The target is a UPAR/Ly6 domain-containing protein from Ascaridoidea, a group of roundworms, and the sequence shown may be one domain of it. The binding site combines exposed strands with neighbouring loops and short helical stretches.

Target sequence: MRFLHSVCCALLINFFFASSMYSCYDGFVGRIRHSSNAEFHYFNETRMCAAKSCIHVTLYNAVDRQGTYRQGISMRCAYTGGDRNLCGTSNCTELQHYNGMRGKFSFCCCEGNGCNIASESSLLTLYAGDDPHKEDKVKGTATRSFAYLSLFIVVFCLL

The starting design is a 72-residue minibinder: DDDEEFAVRYKPFKDKKGKDKLRLTVIMYSEKNPDEDIIIFLVDGEPVTITMKEFKKLLKESGGNTVDIDLN

The two are predicted to dock like this:
Amino acid sequence: MRFLHSVCCALLINFFFASSMYSCYDGFVGRIRHSSNAEFHYFNETRMCAAKSCIHVTLYNAVDRQGTYRQGISMRCAYTGGDRNLCGTSNCTELQHYNGMRGKFSFCCCEGNGCNIASESSLLTLYAGDDPHKEDKVKGTATRSFAYLSLFIVVFCLL
Amino acid sequence: DDDEEFAVRYKPFKDKKGKDKLRLTVIMYSEKNPDEDIIIFLVDGEPVTITMKEFKKLLKESGGNTVDIDLN
């Protein structure tokens, strides 16, 4: 009984040592479009790495200098001082510039094996909101989405 | 943070004899990492661990940036 429920099961040797290296995903899962008239190309490139922290970067509407548009999730190990500084500030940081691209990004750090995985549901939600004009406060579309969320919250509160 | 830098890519494979192995490729590494540190790899959902001491030994023996370790 105690064996499975003890702190050891939940906290493993990694947590107790405080210097453990975690296994992380490494790659990109998403879609790329080379011009506004081109079709999307979909990518699923996933490898593994080990480091002290894992990184999950959501690319909402990233555009590089050649005009190539990207949406997806970039996963990797943290290995630079800049990575560690961002991870030390908060769990997630919003950026407008990342890896030579401009757009909207959510740079998230986590400590735990496989914690930076790109979920299929996150990708589908990301693709559904593919308009750069919808990045946070677009009154027309955001109002409708916010209304649905508010409606769910109100229903739960009235129960 | 500190000067202890560590990141490796890893991939399971079978060698020519069909033995399960794990190939590590160094991205970032410092000898200042404590020998006691534990490195955890998820292979098919199961944790595989080595110590930093063993990793340092294997890296020296390889003479490069790639290390193969045995899986059971």

The binder's first strand pairs with the target's backbone at Met48 and Ala50, and its third strand pairs at Met21. Each trial mutates the parent sequence, meaning the best binder so far, and is compared with it. Every structure and outcome here is computed, and nothing has been measured in a lab.

## Trial 1: A7S

Ala7, in the binder's first strand, rests against the target's Tyr79. What is A7S predicted to do to binding?

It weakens it, and the complex no longer settles into a reliable pose. A methyl group suits an aromatic neighbour, whereas serine's hydroxyl probably gives up water without finding a partner.

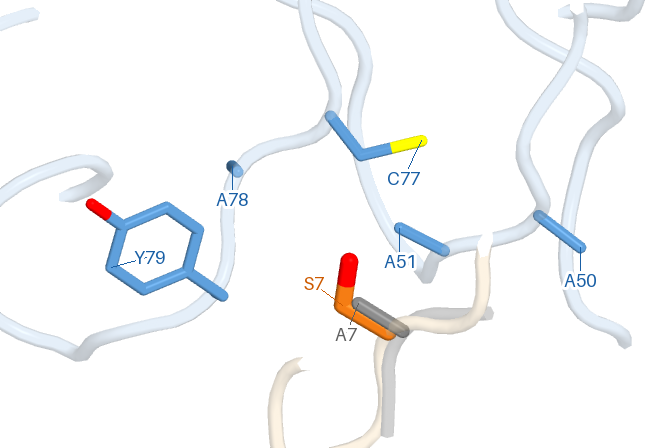
A7S near the target's Ala50, Ala51 and Tyr79, with the old side chain gray, the new one orange and target residues blue. Each close-up shows one of several predicted models, with close polar atoms joined by dashes; the text follows the consensus of the predictions, so the two can differ.

## Trial 2: I39V

Ile39, in the binder's third strand, touches the target's Met21. What is the expected affinity change for I39V?

None to speak of. Valine still reaches Met21 and has the same strand-friendly branching, so isoleucine's extra carbon seems dispensable. The parent sequence keeps Ile39.

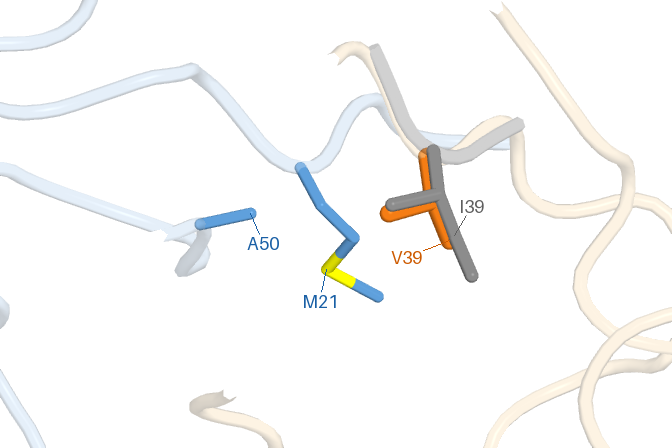
I39V beside the target's Met21 and Ala50.

## Trial 3: F6Q + Y10L

The binder's loop residue Phe6 lies against the target's Met21 and Ala50. Tyr10, in the first strand, covers the target's Ser23 and Met48 through Ala50, and pairs with the Met48 backbone. Is F6Q + Y10L predicted to be better, worse or a tie?

Worse, with no dependable placement of the binder. Removing the aromatic rings plausibly costs nonpolar packing, but the two mutations cannot be judged separately here.

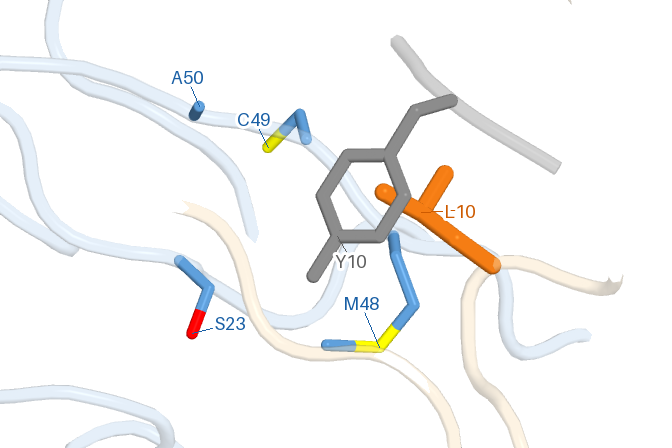
Y10L laid onto the earlier design's pose, near the target's Ser23, Met48, Cys49 and Ala50.

## Trial 4: D37R

Asp37, in the loop before the binder's third strand, touches the target's Ser19 and Met21. Is predicted binding impaired by D37R?

Yes, and the pose becomes uncertain. Arginine is much longer and oppositely charged, and it may not fit where this loop approaches the target.

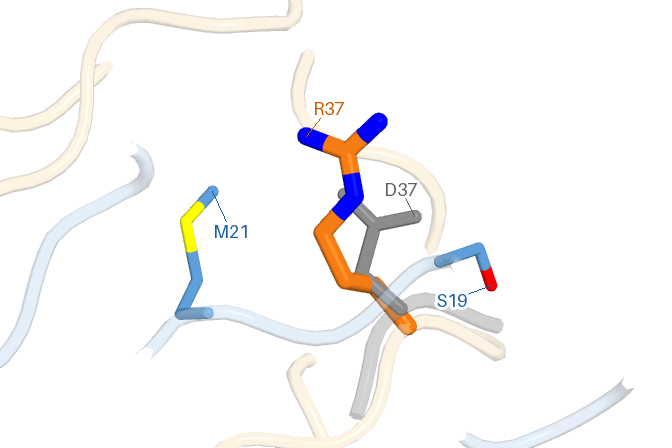
D37R beside the target's Ser19 and Met21.

## Trial 5: D2F

Asp2, in the binder's opening loop, has no lasting contact with the target. What does D2F do to modelled binding?

It strengthens it greatly. Phe2 settles against the target's Thr80 and Gly81, and the binder's Ile40 gains a backbone hydrogen bond with the target's Ser23. Glycine has no side chain, so it probably leaves room for a ring to lie close against the helix. D2F joins the parent sequence.

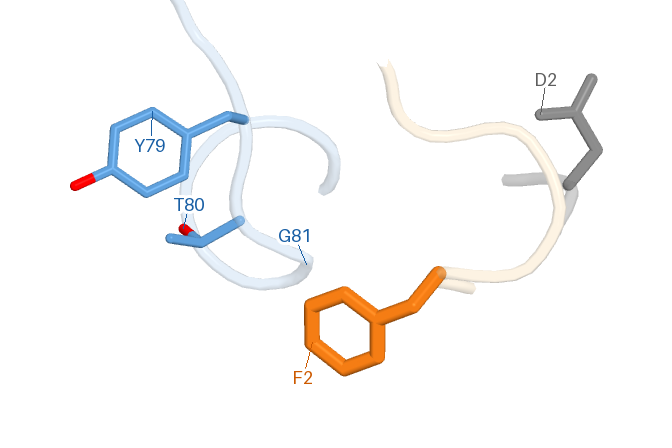
D2F near the target's Tyr79, Thr80 and Gly81, with the old binder laid onto the new pose.

## Trial 6: I40V

Ile40, in the binder's third strand, pairs with the target's backbone at Met21 and Ser23 and touches Asn113. What affinity change is expected for I40V?

A large decrease. Val40 keeps the Met21 pairing but loses Ser23 and Asn113, and a new hydrogen bond from the binder's Asn33 to the target's Lys52 does not compensate. Isoleucine's reach may help seat the strand.

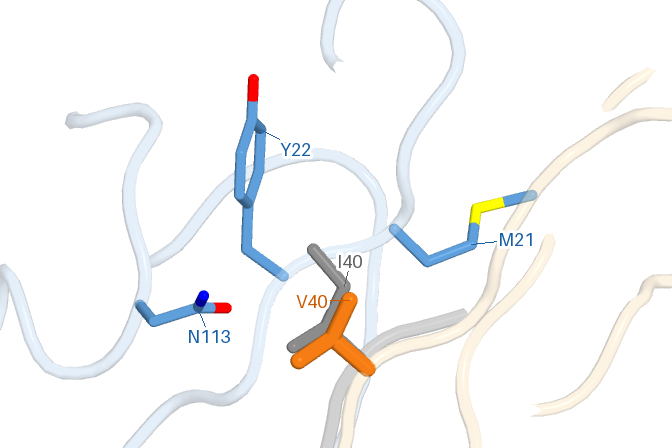
I40V near the target's Met21, Tyr22 and Asn113.

## Trial 7: P47E

Pro47, in the binder's fourth strand, makes no consistent target contact. Does the prediction put P47E ahead, behind or level?

Level. Glu47 hydrogen-bonds to the target's Asn113, and the binder's Asp37 to the target's Ser19. Such bonds may gain little because they replace bonds to water. The parent sequence is unchanged.

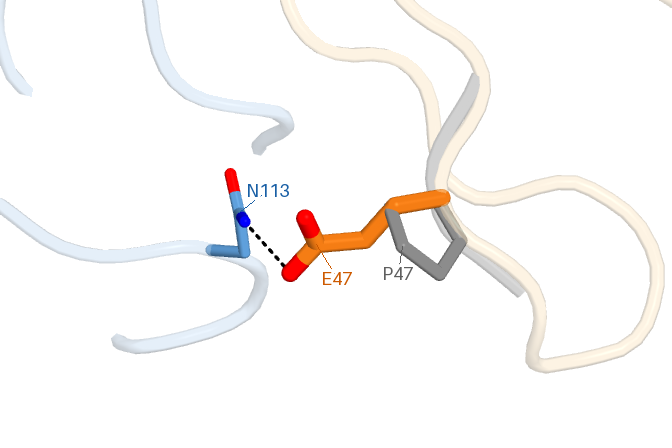
P47E beside the target's Asn113, with the old binder laid onto the new pose.

## Trial 8: E4D + E36D

The binder's Glu4 has a backbone hydrogen bond with the target's Lys52, while Glu36 makes no regular contact. Both sit in loops. Is computed binding impaired by E4D + E36D?

Yes, severely. Asp4 keeps its bond and adds a salt bridge to Lys52, and Asp36 only grazes the target's Ala18. Elsewhere, the binder's Phe6 leaves the target's Ala50, and Ile40 loses its pairing with the target's Ser23. A less well seated third strand could explain the drop, though neither mutation is isolated.

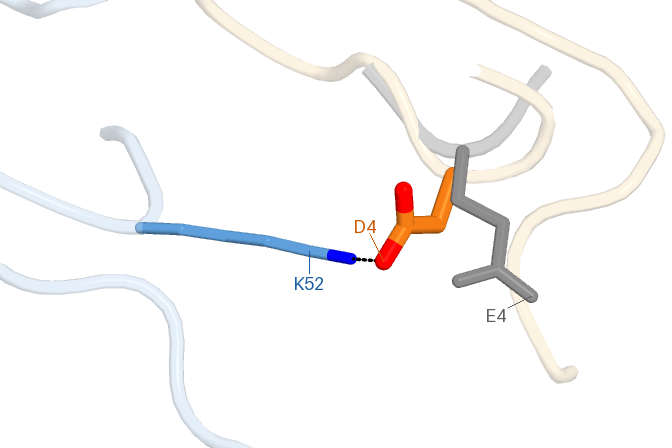
E4D beside the target's Lys52.

## Trial 9: Y10E

The binder's Tyr10 now hydrogen-bonds to the target's Ser23, pairs with the Met48 backbone and lies over Met48 and Cys49. What is Y10E predicted to do to binding?

It weakens it sharply, leaving no convincing pose. Glutamate brings charge to a sulfur-rich, nonpolar patch and cannot cover it as a ring does. The failure of the variant carrying Leu10 also fits a preference for tyrosine.

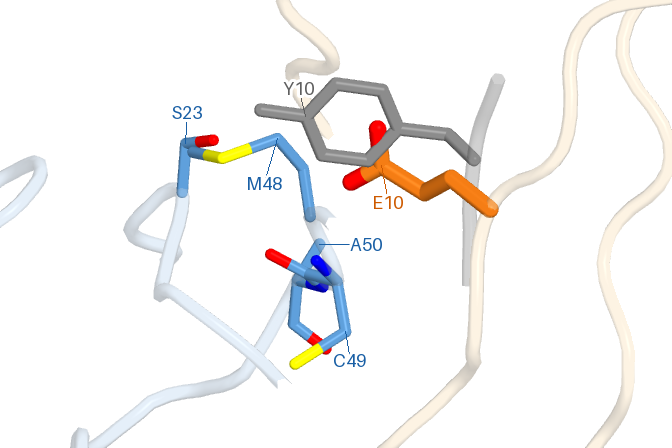
Y10E near the target's Ser23, Met48, Cys49 and Ala50.

## Trial 10: E4D + P47E

The binder's Glu4 still has its backbone hydrogen bond with the target's Lys52, and Pro47 has no settled partner. What is the expected affinity change for E4D + P47E?

An increase. Asp4 keeps that bond and forms salt bridges with the target's Lys52 and Arg84, while Glu47 hydrogen-bonds to Asn113. The binder's Phe2 reaches the target's Arg84 and Asn33 bonds to Lys52, and the target's Ala50 trades the binder's Phe6 for Tyr10.

Since P47E alone is a tie, Asp4 probably contributes by placing its charge between basic residues, though it may need Glu47 to do so. This also casts suspicion on E36D in trial 8. Both E4D and P47E are carried forward.

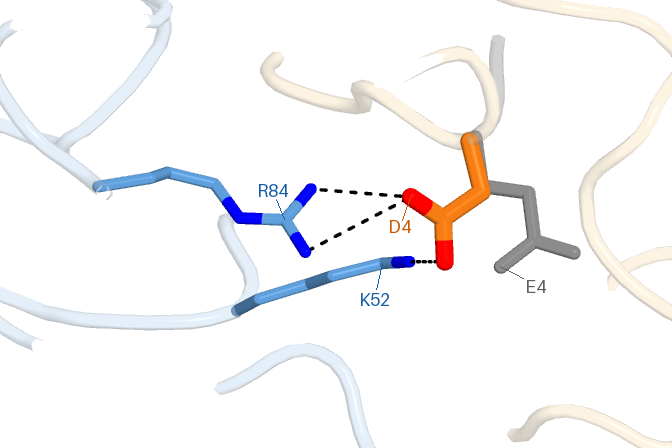
E4D with the target's Lys52 and Arg84.

## Trial 11: I40V

In the updated parent sequence, Ile40 still pairs with the target's Met21 and Ser23 and touches Asn113. Is I40V predicted to be better, worse or a tie here?

Much worse. Val40 merely brushes the target and loses its backbone pairing, and the binder's Asp37 slips off the target's Ser19. The binder's Glu5 picks up the target's Thr80 and Gly81, but the third strand again appears to depend on isoleucine's fit.

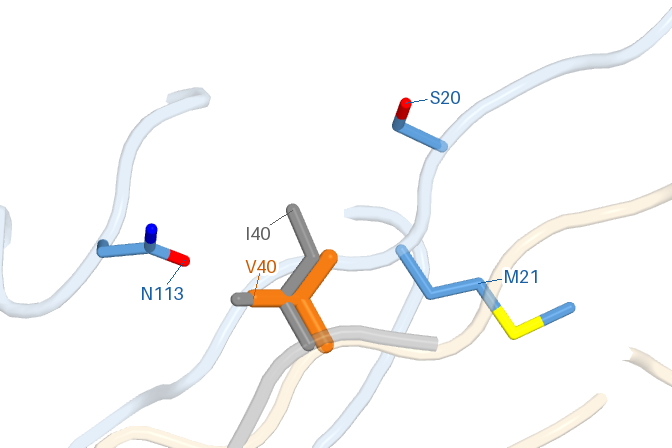
I40V near the target's Ser20, Met21 and Asn113.

## Trial 12: E5L

Glu5, in the binder's opening loop, forms a salt bridge with the target's Arg84. Does E5L impair predicted binding?

Not at all; it enhances it. Leu5 nestles against the target's Tyr79, Thr80 and Arg84. The binder's Phe2 gains the target's Asn85, although Tyr10 loses the target's Ala50. Covering the tyrosine ring and arginine's carbon chain seems worth more than the salt bridge, especially with Asp4 already pairing with Arg84. E5L enters the parent sequence.

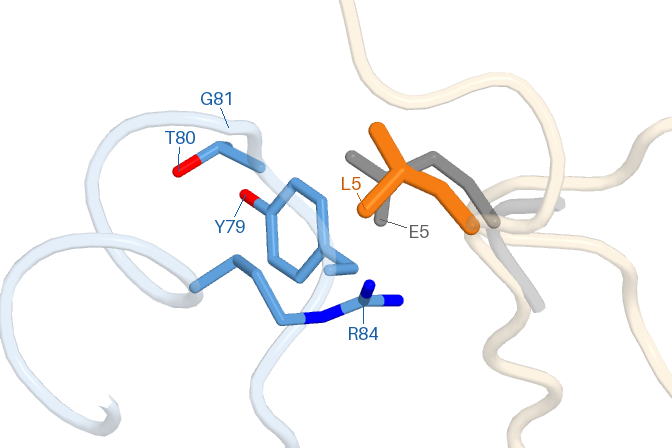
E5L among the target's Tyr79, Thr80, Gly81 and Arg84.

## Trial 13: V8K

Val8, in the binder's first strand, pairs through its backbone with the target's Ala50. What does V8K do to modelled binding?

It weakens it greatly, and no trustworthy pose emerges. Lysine has the same backbone groups, so the loss may reflect valine's compact, branched shape, which helps hold a strand ready for pairing.

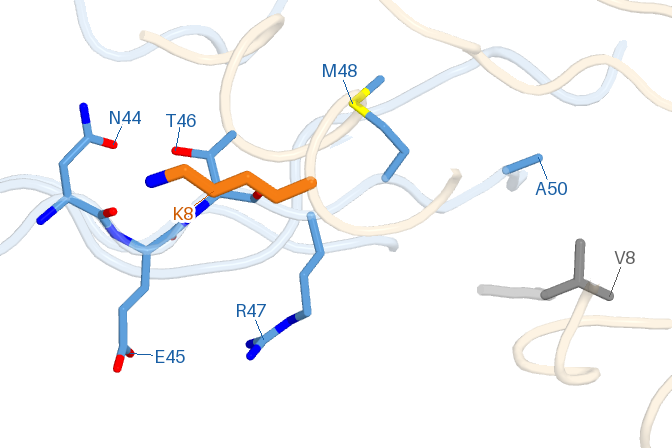
V8K laid onto the earlier design's pose, near the target's Asn44 through Met48 and Ala50.

## Trial 14: V8F + I38V

The binder's Val8 pairs with the target's Ala50. Ile38, in the third strand, pairs with the target's Ser19 and Met21 and touches Ser20. What affinity change is expected for V8F + I38V?

A large decrease, with the binder's position left unresolved. Phenylalanine, like lysine, gives up valine's compact shape, but I38V could also be responsible.

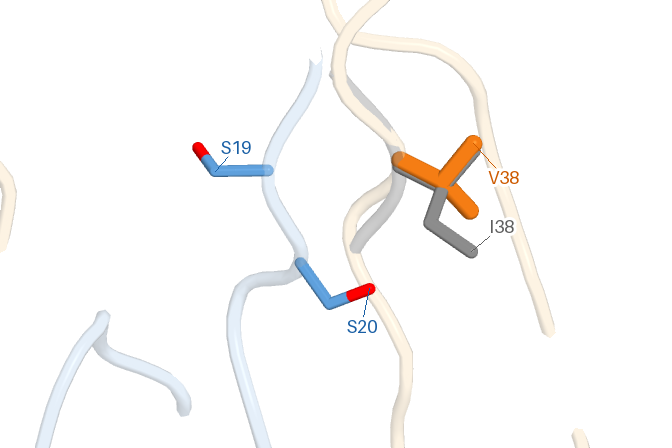
I38V laid onto the earlier design's pose, beside the target's Ser19 and Ser20.

## Trial 15: D37T

The binder's Asp37 now hydrogen-bonds to the target's Ser19, including its backbone, and touches Ser19 and Met21. Does D37T come out better, worse or tied in the prediction?

Tied. Thr37 still bonds to Ser19 and lies against Ser19, Ser20 and Met21, while the binder's Asp4 and Asn33 lose their links to the target's Lys52. Taken with D37R, this suggests that a short polar side chain matters more than negative charge. Asp37 stays.

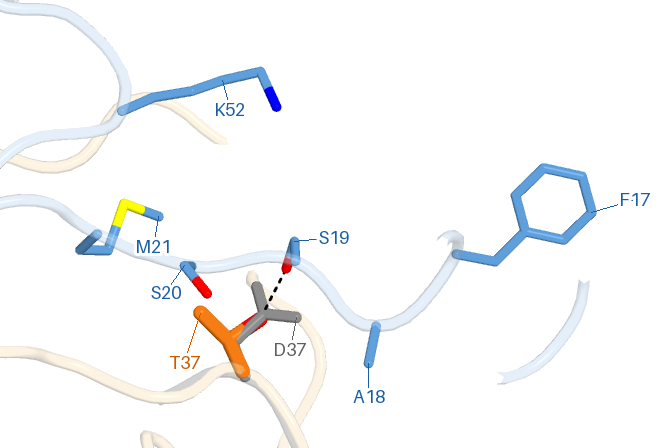
D37T near the target's Phe17 through Met21 and Lys52.

## Trial 16: I39F

The binder's Ile39 rests on the target's Met21. Is computed binding impaired by I39F?

Yes, badly. Phe39 still touches Met21, but the binder's Asp37 and Ile40 lose their hold on that residue, and Glu36 leaves the target's Ala18. The binder's Tyr10 and Leu42 gain contacts around the target's Ser23, which does not make up for this. As valine is tolerated, the ring's bulk probably pushes the strand out of place.

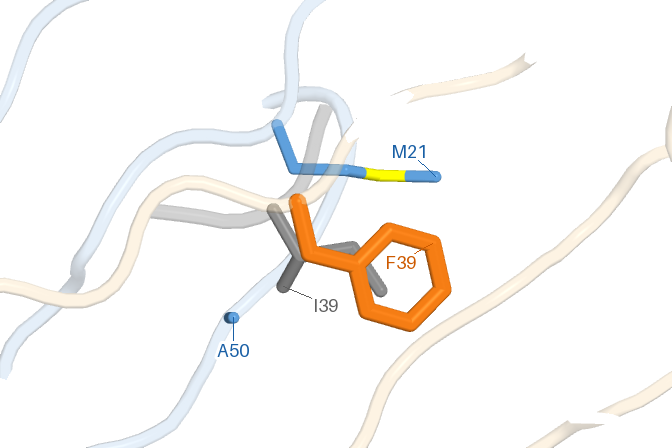
I39F beside the target's Met21 and Ala50.

## Trial 17: E36Y + I40F

The binder's Glu36 now touches the target's Ala18, while Ile40 pairs with the target's Met21 and Ser23 and meets Asn113. What is E36Y + I40F predicted to do to binding?

It weakens it. Tyr36 reaches the target's Phe17 and Ala18, and Phe40 touches Ser20 and Asn113. Position 40 keeps its Met21 pairing, but the backbone bond with Ser23 passes to the binder's Leu42. Losing that bond at position 40 echoes I40V, although either mutation could cause the decline.

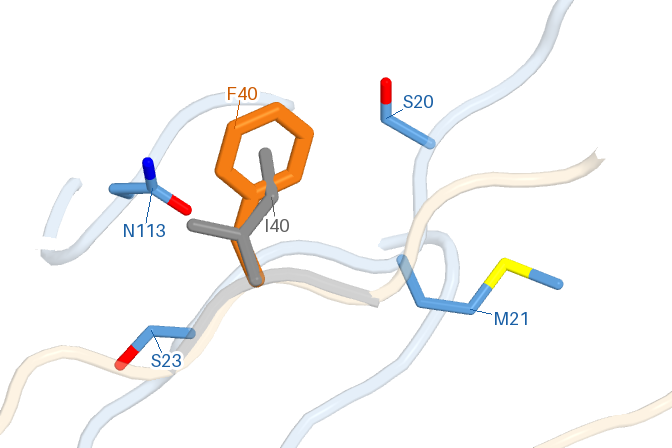
I40F near the target's Ser20, Met21, Ser23 and Asn113.

## Trial 18: F6I

Phe6, just before the binder's first strand, lies against the target's Met21. What is the expected affinity change for F6I?

A steep decrease, with no credible pose. Isoleucine is also hydrophobic, so a flat ring against methionine seems to be what counts, consistent with the variant carrying Gln6.

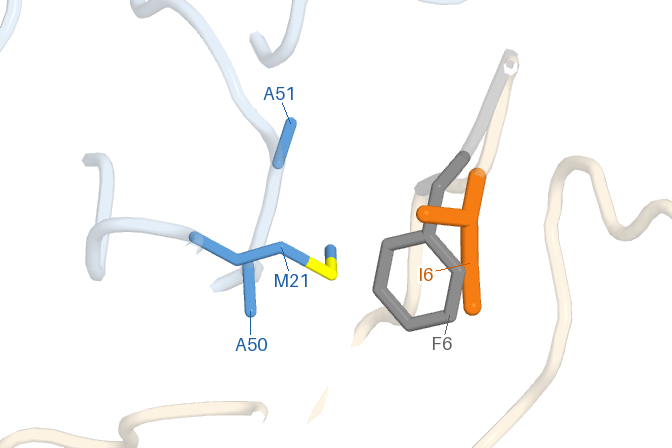
F6I near the target's Met21, Ala50 and Ala51.

## Trial 19: L5Y

The binder's Leu5 sits against the target's Tyr79, Thr80 and Arg84. Is L5Y predicted to be better, worse or a tie?

Worse. Tyr5 keeps only Arg84, and the binder's Phe2 loses the target's Gly81 and Asn85, despite added contacts at the binder's Asp4 and Tyr10. The larger ring probably fits leucine's niche poorly and displaces Phe2.

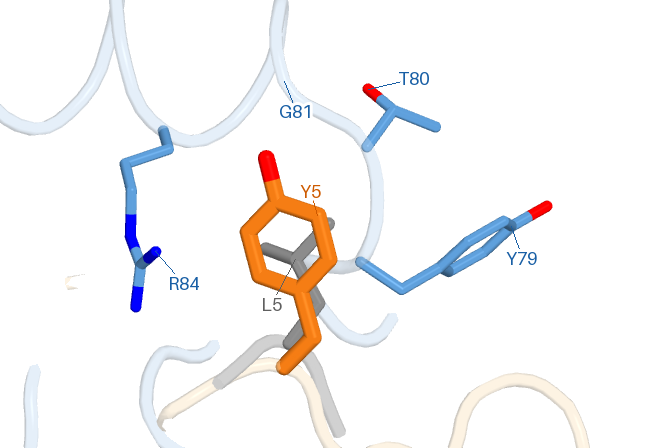
L5Y near the target's Tyr79, Thr80, Gly81 and Arg84.

## What the predictions favor

The best design overall comes from trial 12 and carries D2F + E4D + E5L + P47E. It has a confidently modelled interface and is predicted to bind far better than the start.

Final sequence: DFDDLFAVRYKPFKDKKGKDKLRLTVIMYSEKNPDEDIIIFLVDGEEVTITMKEFKKLLKESGGNTVDIDLN

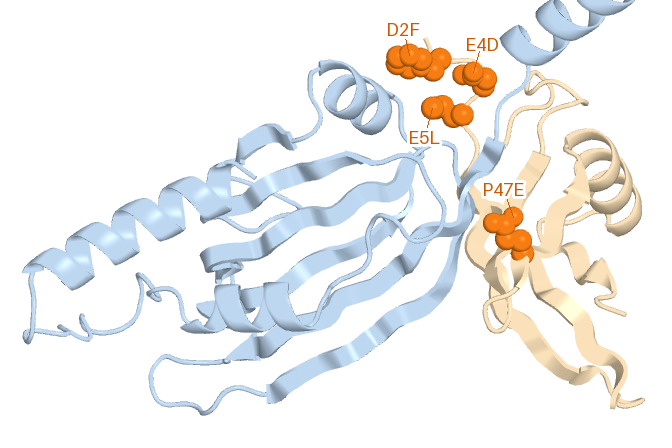
The whole final complex, with the target pale blue, the binder pale orange and side chains that differ from the start as orange spheres.

The predictions favor a binder that pairs its strands with the target's backbone at Met48 and Ala50 on one side, and at Ser19, Met21 and Ser23 on the other. The binder's Val8 and Ile40 support this arrangement, with isoleucine or valine at position 39 and a short polar residue at 37. Aromatic rings are preferred at binder position 6, against the target's Met21, and at 10, over Met48 and Cys49, while alanine at 7 suits the target's Tyr79.

Around the target's Tyr79 through Asn85, the predictions reward nonpolar packing from phenylalanine at binder position 2 and leucine at 5. Aspartate at 4, facing the target's Lys52 and Arg84, is favored in combination with the binder's Glu47.

The changes to avoid in the binder are polar or charged replacements at 7, 8 and 10, arginine at 37, rings at 5 or 39, shortening Ile40, and removing the ring at 6.